# Changes to an antibody Fv against an iron-sulfur cluster repair di-iron protein

The target is the iron-sulfur cluster repair di-iron protein of Gemmatirosa kalamazoonensis: MSGVRGAAGSLSDGRESRPIPRVDPATTVNELLRQHPAVASVLDGFGIDACCGGARTLRDAAREDGADCCAFVAALEWALFDEE

The starting Fv, with each chain numbered sequentially: VH: EVKLQESGGGLVQPGGSLKLSCATSGFTFSDYNMYWVRQTPEKRLEWVAYINDGGDATYYPDTVKGRFTISRDNAKNTLYLQMSRLKSEDTAMYYCARLDREIRSMYWGQGTTVTVSS VL: DIVLTQSPSSLSASLGDTITITCHASQNIKNKLSWYQQKPGNIPKLLIYKTSNLHTGVPSRFSGSGSGTGFTLTISSLQPEDIATYYCQQYLLLPPTFGGGTKLEIK

In silico complex, binder last:
């Protein structure tokens, strides 16, 4: 569904842990942005065209727009981990 | 008890290579994002590599991009840092760090020293 | 990268004093700032996360405040064990970055 994978779990002290977000590079820019609008700043920082190219997968967008796909995915996952 | 134990540091000439290892225990390694942080002789703290828990996303600062490669073996609970084309400014104590899943703090190993000198 | 500028770079204070250390971020980092304490010969240890949350076991004489681009660590009733270097760290964006450190001495 979304390009973010994660699972809720229990903390050692009994509190539910936050899921670890995963970004599948096969998901689309539009789907990720729809689910998590906060990633827009990461897209801008990597020079990813979401305006007209948002139907592309994250992998294809990175390749076509000249971004390092591994670094792009890492930055997206980091930003999603900070969502509250 | 969570343990992070770095190894593989040493003295190397400029242009040389080293591979650091971080053996982990006391937690489910494959559930955690990891990174390497270094502390220079001037006591500056600098992150140098990041890897997600699956090993499929990595990130490097420009100062080491193309020279350093972070990797992990989740079956062996071990994190690695391959360093190539080393420069004198890479001299530092290198720490393996686990990212806490709840509060985003670093859990640090004890470090391994890399000295780049002719 | 987000640059963190700490002030002062060093300071000397008396036992029982209250001191403040500031950290300025080059862009808005919301509340995503941590403070670390590094005593001589040791690794850095977390004091505060999310600007103001004390980590488990940290004495209440430590406190943090701020938001956006300006942050403060306050240590009241200075004790001898507070001799250390203090670092701020932002974790809003990858890469996480550190301030240059503040060396605290007790005269």
């Amino acid at each position: 569904m979304s390009g973010v994978r994660g699972a809720a779990g229990s903390l050692s002290d009994g509190r539910e842990s936050r899921p670890i977000p995963r970004v599948d590079p096969a998901t689309t820019v539009n789907e990720l942005l729809r689910q998590h609008p906060a990633v827009a700043s990461v897209l801008d920082g990597f020079g990813i065209d979401a305006c007209c190219g948002g139907a592309r997968t994250l992998r294809d967008a990175a390749r076509e727009d000249g971004a390092d796909c591994c670094a792009f995915v890492a930055a997206l996952e980091w930003a999603l981990f900070d969502e509250e | 008890e969570v343990k992070l134990q770095e190894s593989g540091g040493g003295l190397v000439q400029p242009g040389g290579s080293l591979k650091l290892s971080c053996a982990t225990s006391g937690f489910t390694f494959s559930d955690y994002n990891m990174y390497w942080v270094r502390q220079t002789p001037e006591k500056r703290l600098e992150w140098v590599a990041y890897i997600n828990d699956g090993g499929d996303a990595t990130y490097y600062p420009d100062t080491v991009k193309g020279r350093f490669t972070i990797s992990r073996d989740n079956a062996k609970n071990t994190l690695y840092l391959q360093m190539s084309r080393l420069k004198s400014e890479d001299t530092a104590m290198y720490y393996c760090a686990r990212l806490d899943r709840e509060i985003r703090s670093m859990y640090w190993g004890q470090g391994t020293t890399v000295t780049v000198s002719s | 990268d987000i640059v963190l500028t700490q002030s002062p770079s060093s300071l000397s204070a008396s036992l029982g004093d209250t001191i403040t250390i500031t950290c300025h971020a080059s862009q808005n980092i919301k509340n995503k700032l941590s403070w670390y304490q590094q005593k001589p010969g040791n690794i850095p240890k977390l004091l505060i996360y999310k600007t103001s949350n004390l980590h488990t076991g940290v004495p209440s004489r430590f406190s943090g405040s701020g938001s956006g681009t300006g942050f403060t660590l306050t240590i009241s009733s200075l004790q001898p064990e507070d001799i250390a270097t203090y670092y701020c760290q932002q974790y809003l964006l990858l890469p996480p970055t550190f301030g240059g450190g503040t060396k605290l001495e007790i005269k």

All structures and outcomes described here were predicted by computation, and none was measured.

1. The first candidate carried heavy Y50S + N52L + D53N + Y59H, all in CDR-H2. Tyr50 had rested on target Ala74 and Trp78, Asn52 hydrogen-bonded to Glu77, Asp53 paired with Arg22, and Tyr59 lay against Phe46 and Ala71. It ranked far worse than the start and could not be placed reliably. Losing two polar partnerships while shrinking two aromatics probably stripped too much from one loop.

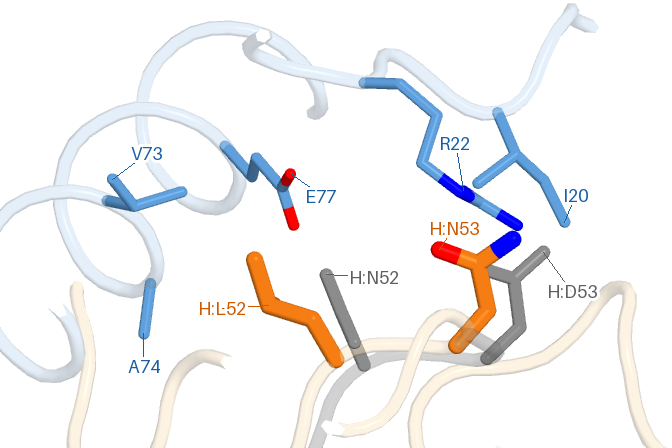
Heavy D53N + N52L are overlaid on the parent's pose near target Arg22 and Glu77, with old side chains gray, new ones orange and target residues blue. Dashes in these pictures mark polar contacts in a single prediction; the text counts only contacts that most of the models share.

2. Next came heavy Y50W + T58I + L99D with light L94I. Besides Tyr50's contacts, Thr58 had made a backbone hydrogen bond to target Ala71, Leu99 in CDR-H3 touched Trp78, and Leu94 in CDR-L3 covered Ala74, Ala75 and Trp78. This ranked better and became the parent. In a shifted pose, Trp50 held both of the tyrosine's partners, Ile58 grazed Cys70 and Ala74, Asp99 met Phe81, and Ile94 kept Ala75 and Trp78. The larger indole may cover this hydrophobic helix face more fully, though no change was isolated.

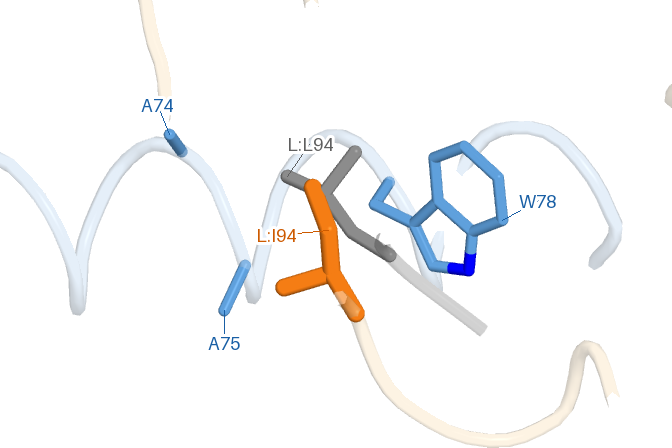
Light L94I is shown beside target Ala74, Ala75 and Trp78.

3. Heavy D53Q + D100V + I103K + M106L altered CDR-H2 and CDR-H3. Asp53 had contacted target Ile20 and Arg22, Asp100 brushed Phe81, and the other two had no stable partner. The candidate ranked better, and all four changes were carried forward. Gln53 lay against Arg22 without a salt bridge, while Val100 and Leu106 skimmed target Arg15 and Lys103 sat close to its like charge. Those contacts hardly explain the gain. It may have been indirect, since heavy Ala57 and Ile58 settled onto Val73 and Cys70, and heavy Arg104 gained a salt bridge to Asp82.

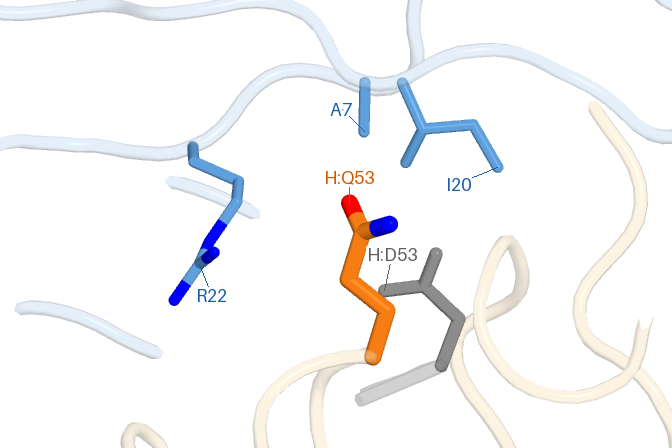
Heavy D53Q is shown with target Ala7, Ile20 and Arg22.

4. Heavy K103F + L106F, both near target Arg15, were combined with light Y91F + L92M in CDR-L3. Tyr91 had made a backbone hydrogen bond to target Trp78 and leaned on Asp82, while Leu92 only grazed Trp78. The result ranked far worse than the parent. Phe103 reached Ser10 and Phe91 still touched Trp78, but the pose moved, taking heavy Trp50 off Trp78 and breaking the bond from heavy Asn52 to Glu77. The added hydrophobic surface apparently could not offset that disruption.

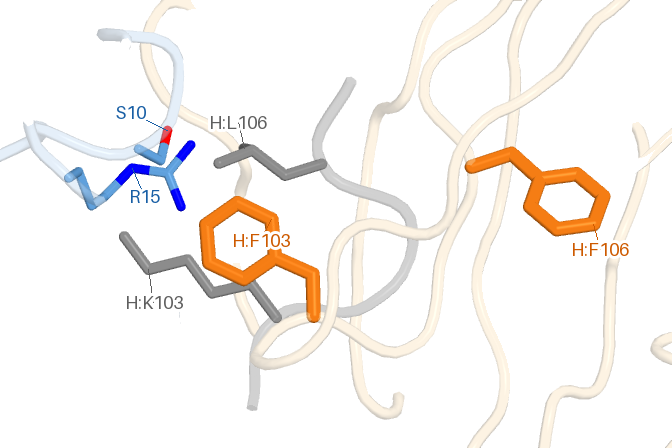
Heavy K103F + L106F are shown with target Ser10 and Arg15.

5. In heavy F27M + V100W + Y107V with light Y91D, light Tyr91 was again the main contact replaced. Phe27 in CDR-H1 had no steady partner, Val100 brushed target Arg15 and Phe81, and Tyr107 brushed Arg15. This candidate ranked far worse. Trp100 did settle on Phe81, but Asp91 lost the hydrogen bond and put a negative charge beside target Asp82. Repulsion there is a plausible contributor, as is the loss of CDR-H2 contacts with Arg22, Cys70 and Val73.

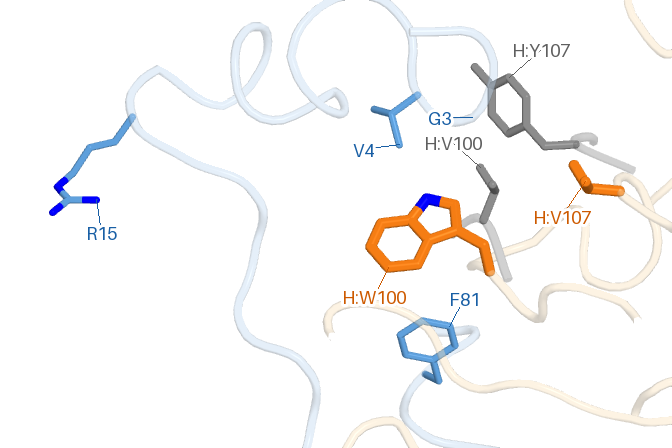
Heavy V100W + Y107V are shown near target Arg15 and Phe81.

6. Heavy I58L + Y59H + Y107W came with light K32P. Ile58 had touched target Cys70, Tyr59 covered Phe46 and Ala71, Tyr107 skimmed Arg15, and Lys32 in CDR-L1 hydrogen-bonded to the Asp82 backbone. The ranking was far worse, with no dependable pose. Histidine offers a smaller, more polar ring to a hydrophobic patch, and proline cannot donate a hydrogen bond, so either could have contributed.

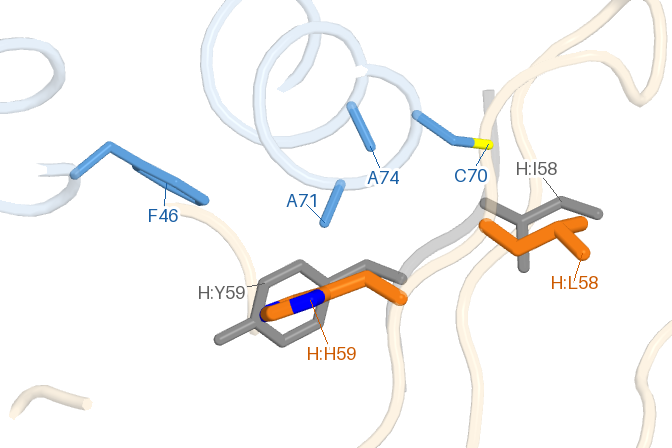
Heavy Y59H + I58L are overlaid on the parent's pose near target Phe46, Cys70 and Ala71.

7. The changes here were heavy A57N + E102G and light L93I + I94Y. Ala57 had sat against target Val73 and Ala74, and Glu102 made a backbone hydrogen bond to Asp82. Leu93 lightly touched Ser41, Val42 and Trp78, and Ile94 rested on Ala75 and Trp78. Ranked far worse, the candidate found no convincing position. Larger side chains at heavy 57 and light 94 may have crowded the helix, and glycine may have loosened CDR-H3.

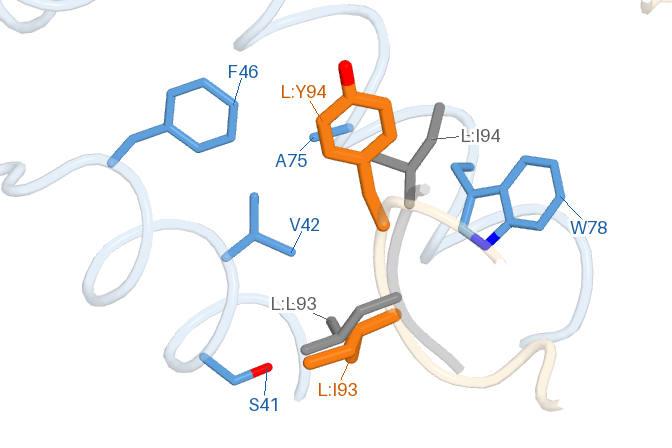
Light I94Y + L93I are overlaid on the parent's pose near target Val42, Ala75 and Trp78.

8. Heavy R98Y + V100Y and light L92V + P96V changed both third loops. Arg98 had formed a salt bridge with target Asp13, albeit near Arg15, and Pro96 lay against Trp78. Val100 and Leu92 made only glancing contacts. This combination ranked far worse and left the binding mode uncertain. Tyrosine cannot replace the charge pair, and removing the proline may have reshaped CDR-L3 around Trp78.

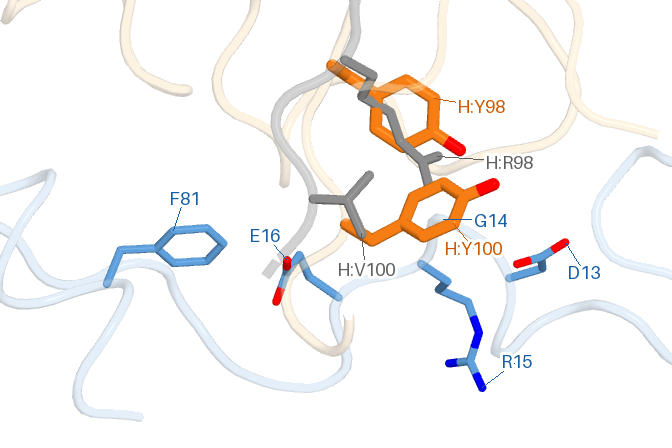
Heavy V100Y + R98Y are shown near target Asp13, Arg15 and Phe81.

9. Heavy Y32N + N33T + I58Q were joined by light K50N. In CDR-H1, Tyr32 had hydrogen-bonded to target Asp13 and touched Glu16, while Asn33 grazed Ile20. Ile58 contacted Cys70, and Lys50 in CDR-L2 paired with Glu84. It ranked far worse, without a trustworthy pose. The short, neutral asparagines probably could not supply the reach or charge that these acidic target residues favored.

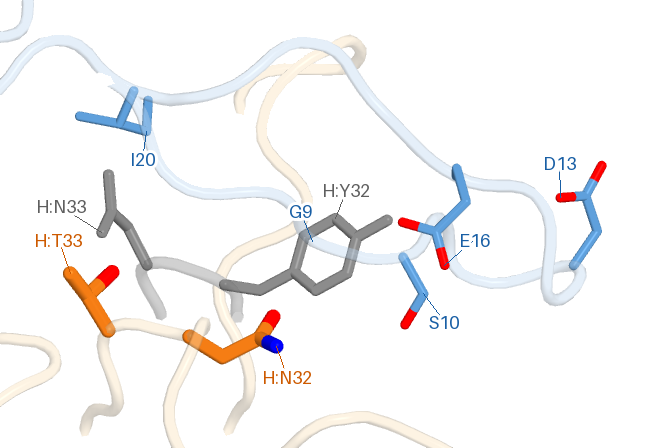
Heavy Y32N + N33T are shown near target Asp13, Glu16 and Ile20.

10. Heavy Q53D + I58T + R104H with light I94L restored three starting residues and replaced a CDR-H3 arginine. Gln53 had touched target Arg22, Ile58 Cys70, and Ile94 Ala75 and Trp78. Arg104 lay across Trp78, Phe81 and Asp82, forming a salt bridge with the last. The candidate ranked far worse. Asp53 regained its bridge to Arg22, and His104 touched the same three residues as the arginine but made no bridge. That missing charge pair is a likely factor, although the reversions could share the cost.

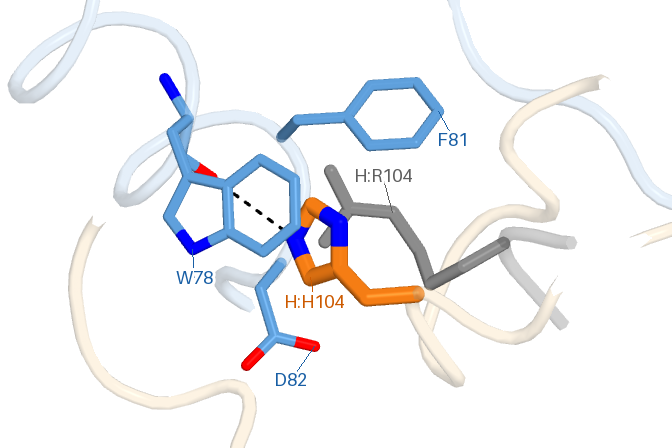
Heavy R104H is shown with target Trp78, Phe81 and Asp82.

11. This candidate had heavy D31T + N52D + K103F and light L93R. Asp31 in CDR-H1 had touched target Gly9, Asn52 bonded to Glu77, Lys103 was near Arg15, and Leu93 skimmed Ser41, Val42 and Trp78. It ranked far worse, and its placement was unresolved. Aspartate at 52 would face a like charge and, like the leucine tried earlier, lacks asparagine's side-chain hydrogen-bond donor.

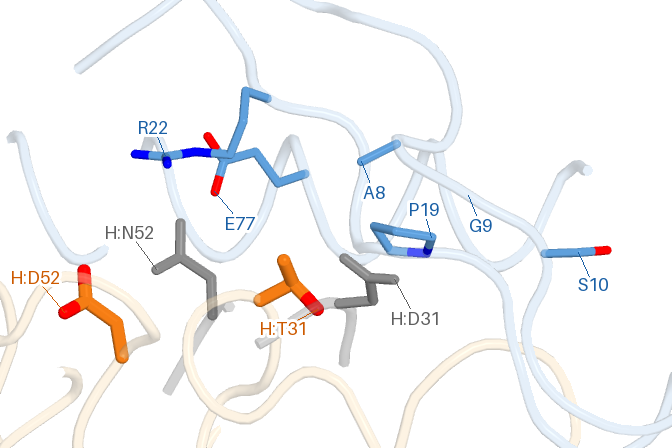
Heavy D31T + N52D are shown near target Gly9, Arg22 and Glu77.

12. Heavy T28V + Y59R + R98K + R104K followed. Thr28 in CDR-H1 had grazed target Ser12, Tyr59 covered Phe46 and Ala71, and the arginines paired with Asp13 and Asp82. Although both lysines preserved the charge, the ranking was far worse and no reliable complex emerged. Arginine's flat guanidinium group may matter, but placing a charge at 59 against a hydrophobic patch could also account for the result.

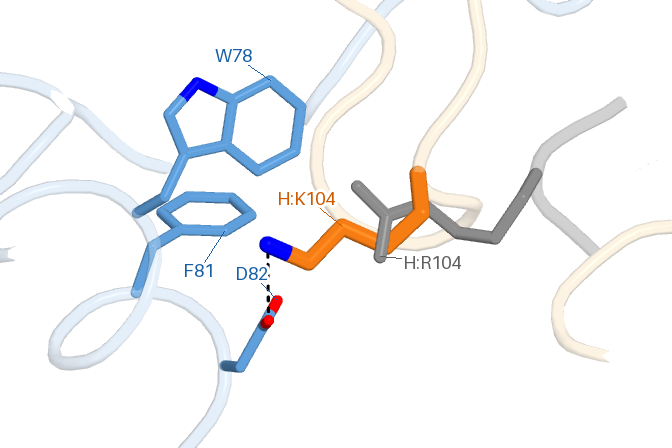
Heavy R104K is shown beside target Trp78, Phe81 and Asp82.

13. Heavy W50Y + I58T + R104Y came with light L93F. Trp50 had covered target Ala74 and Trp78, Ile58 touched Cys70, Arg104 spanned Trp78, Phe81 and Asp82, and Leu93 was peripheral. The candidate ranked far worse, with no well-defined pose. Tyrosine at 104 could suit the aromatic neighbors but cannot form the salt bridge, and the two reversions may also have thinned the packing.

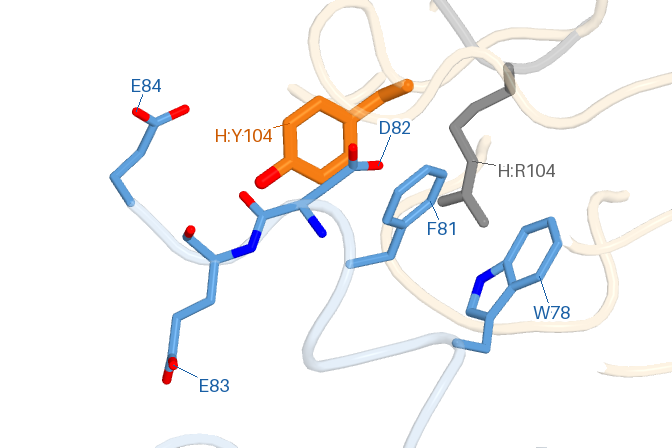
Heavy R104Y is overlaid on the parent's pose near target Trp78, Phe81 and Asp82.

14. Heavy A57M + R101Y + R104K and light I94M touched four interface positions. Arg101 in CDR-H3 had paired with target Glu16 and hydrogen-bonded to the backbones of Arg18, Pro19 and Phe81. Ala57 and Ile94 lay against the helix, and Arg104 bridged to Asp82. This ranked far worse and could not be positioned with confidence. Tyrosine is unlikely to reproduce Arg101's network, and methionine may be too bulky at 57.

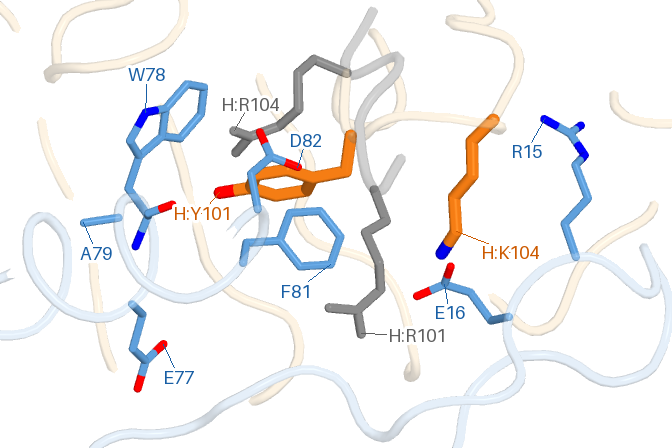
Heavy R101Y + R104K are overlaid on the parent's pose near target Glu16, Trp78, Phe81 and Asp82.

15. Heavy F27V + Y32L + D99E were combined with light K32P. Phe27 had no steady partner, Tyr32 engaged target Asp13 and Glu16, Asp99 touched Phe81, and Lys32 bonded to the Asp82 backbone. The candidate ranked far worse. It adopted a different pose in which none of the four new residues held a contact, perhaps because two anchoring hydrogen bonds had been removed together.

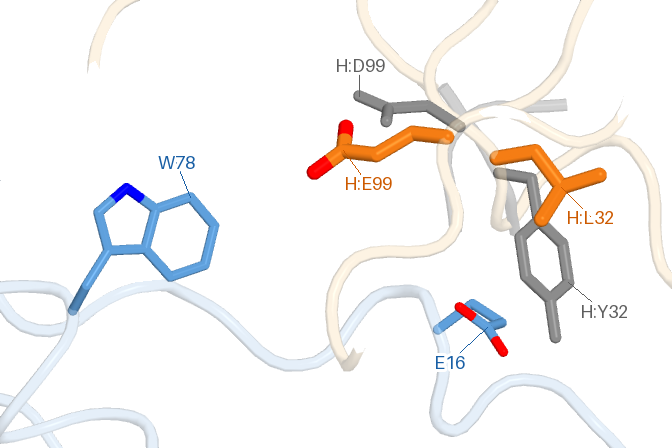
Heavy Y32L + D99E are shown with the parent overlaid on the new pose, alongside target Glu16 and Trp78.

Candidate 3 was the best overall, carrying heavy Y50W + D53Q + T58I + L99D + D100V + I103K + M106L and light L94I. It ranked far better than the start, with moderate confidence in its predicted interface.

Its sequence: VH: EVKLQESGGGLVQPGGSLKLSCATSGFTFSDYNMYWVRQTPEKRLEWVAWINQGGDAIYYPDTVKGRFTISRDNAKNTLYLQMSRLKSEDTAMYYCARDVREKRSLYWGQGTTVTVSS VL: DIVLTQSPSSLSASLGDTITITCHASQNIKNKLSWYQQKPGNIPKLLIYKTSNLHTGVPSRFSGSGSGTGFTLTISSLQPEDIATYYCQQYLLIPPTFGGGTKLEIK

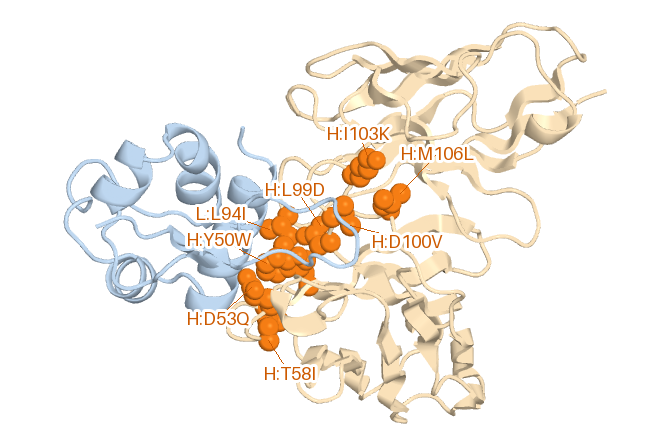
The final complex shows the target in pale blue and the binder in pale orange, with side chains that differ from the start as orange spheres.

The predictions favor a binder that covers the target's hydrophobic helix face from Cys70 to Phe81, centered on Trp78. That meant large aromatics at heavy 50 and 59, a small residue at heavy 57, and compact nonpolar side chains at heavy 58 and light 94 and 96, with light Tyr91 alongside.

Around that patch, they favor donors and positive charges facing the target's acids. Heavy Arg104 served Asp82, Arg101 served Glu16 and nearby backbone, Arg98 and Tyr32 served Asp13, and Asn52 served Glu77. Light Lys32 and Lys50 met the Asp82 backbone and Glu84. A salt bridge from heavy 53 to Arg22 appeared dispensable, with heavy Asp56 pairing with that arginine in the final design.

They argue against acids facing target Glu77 or Asp82, added bulk at heavy 57 or light 94, proline at light 32, and replacing heavy Tyr59 or the CDR-H3 arginines, even with similar residues. Because every candidate combined four changes, each of these preferences remains an inference.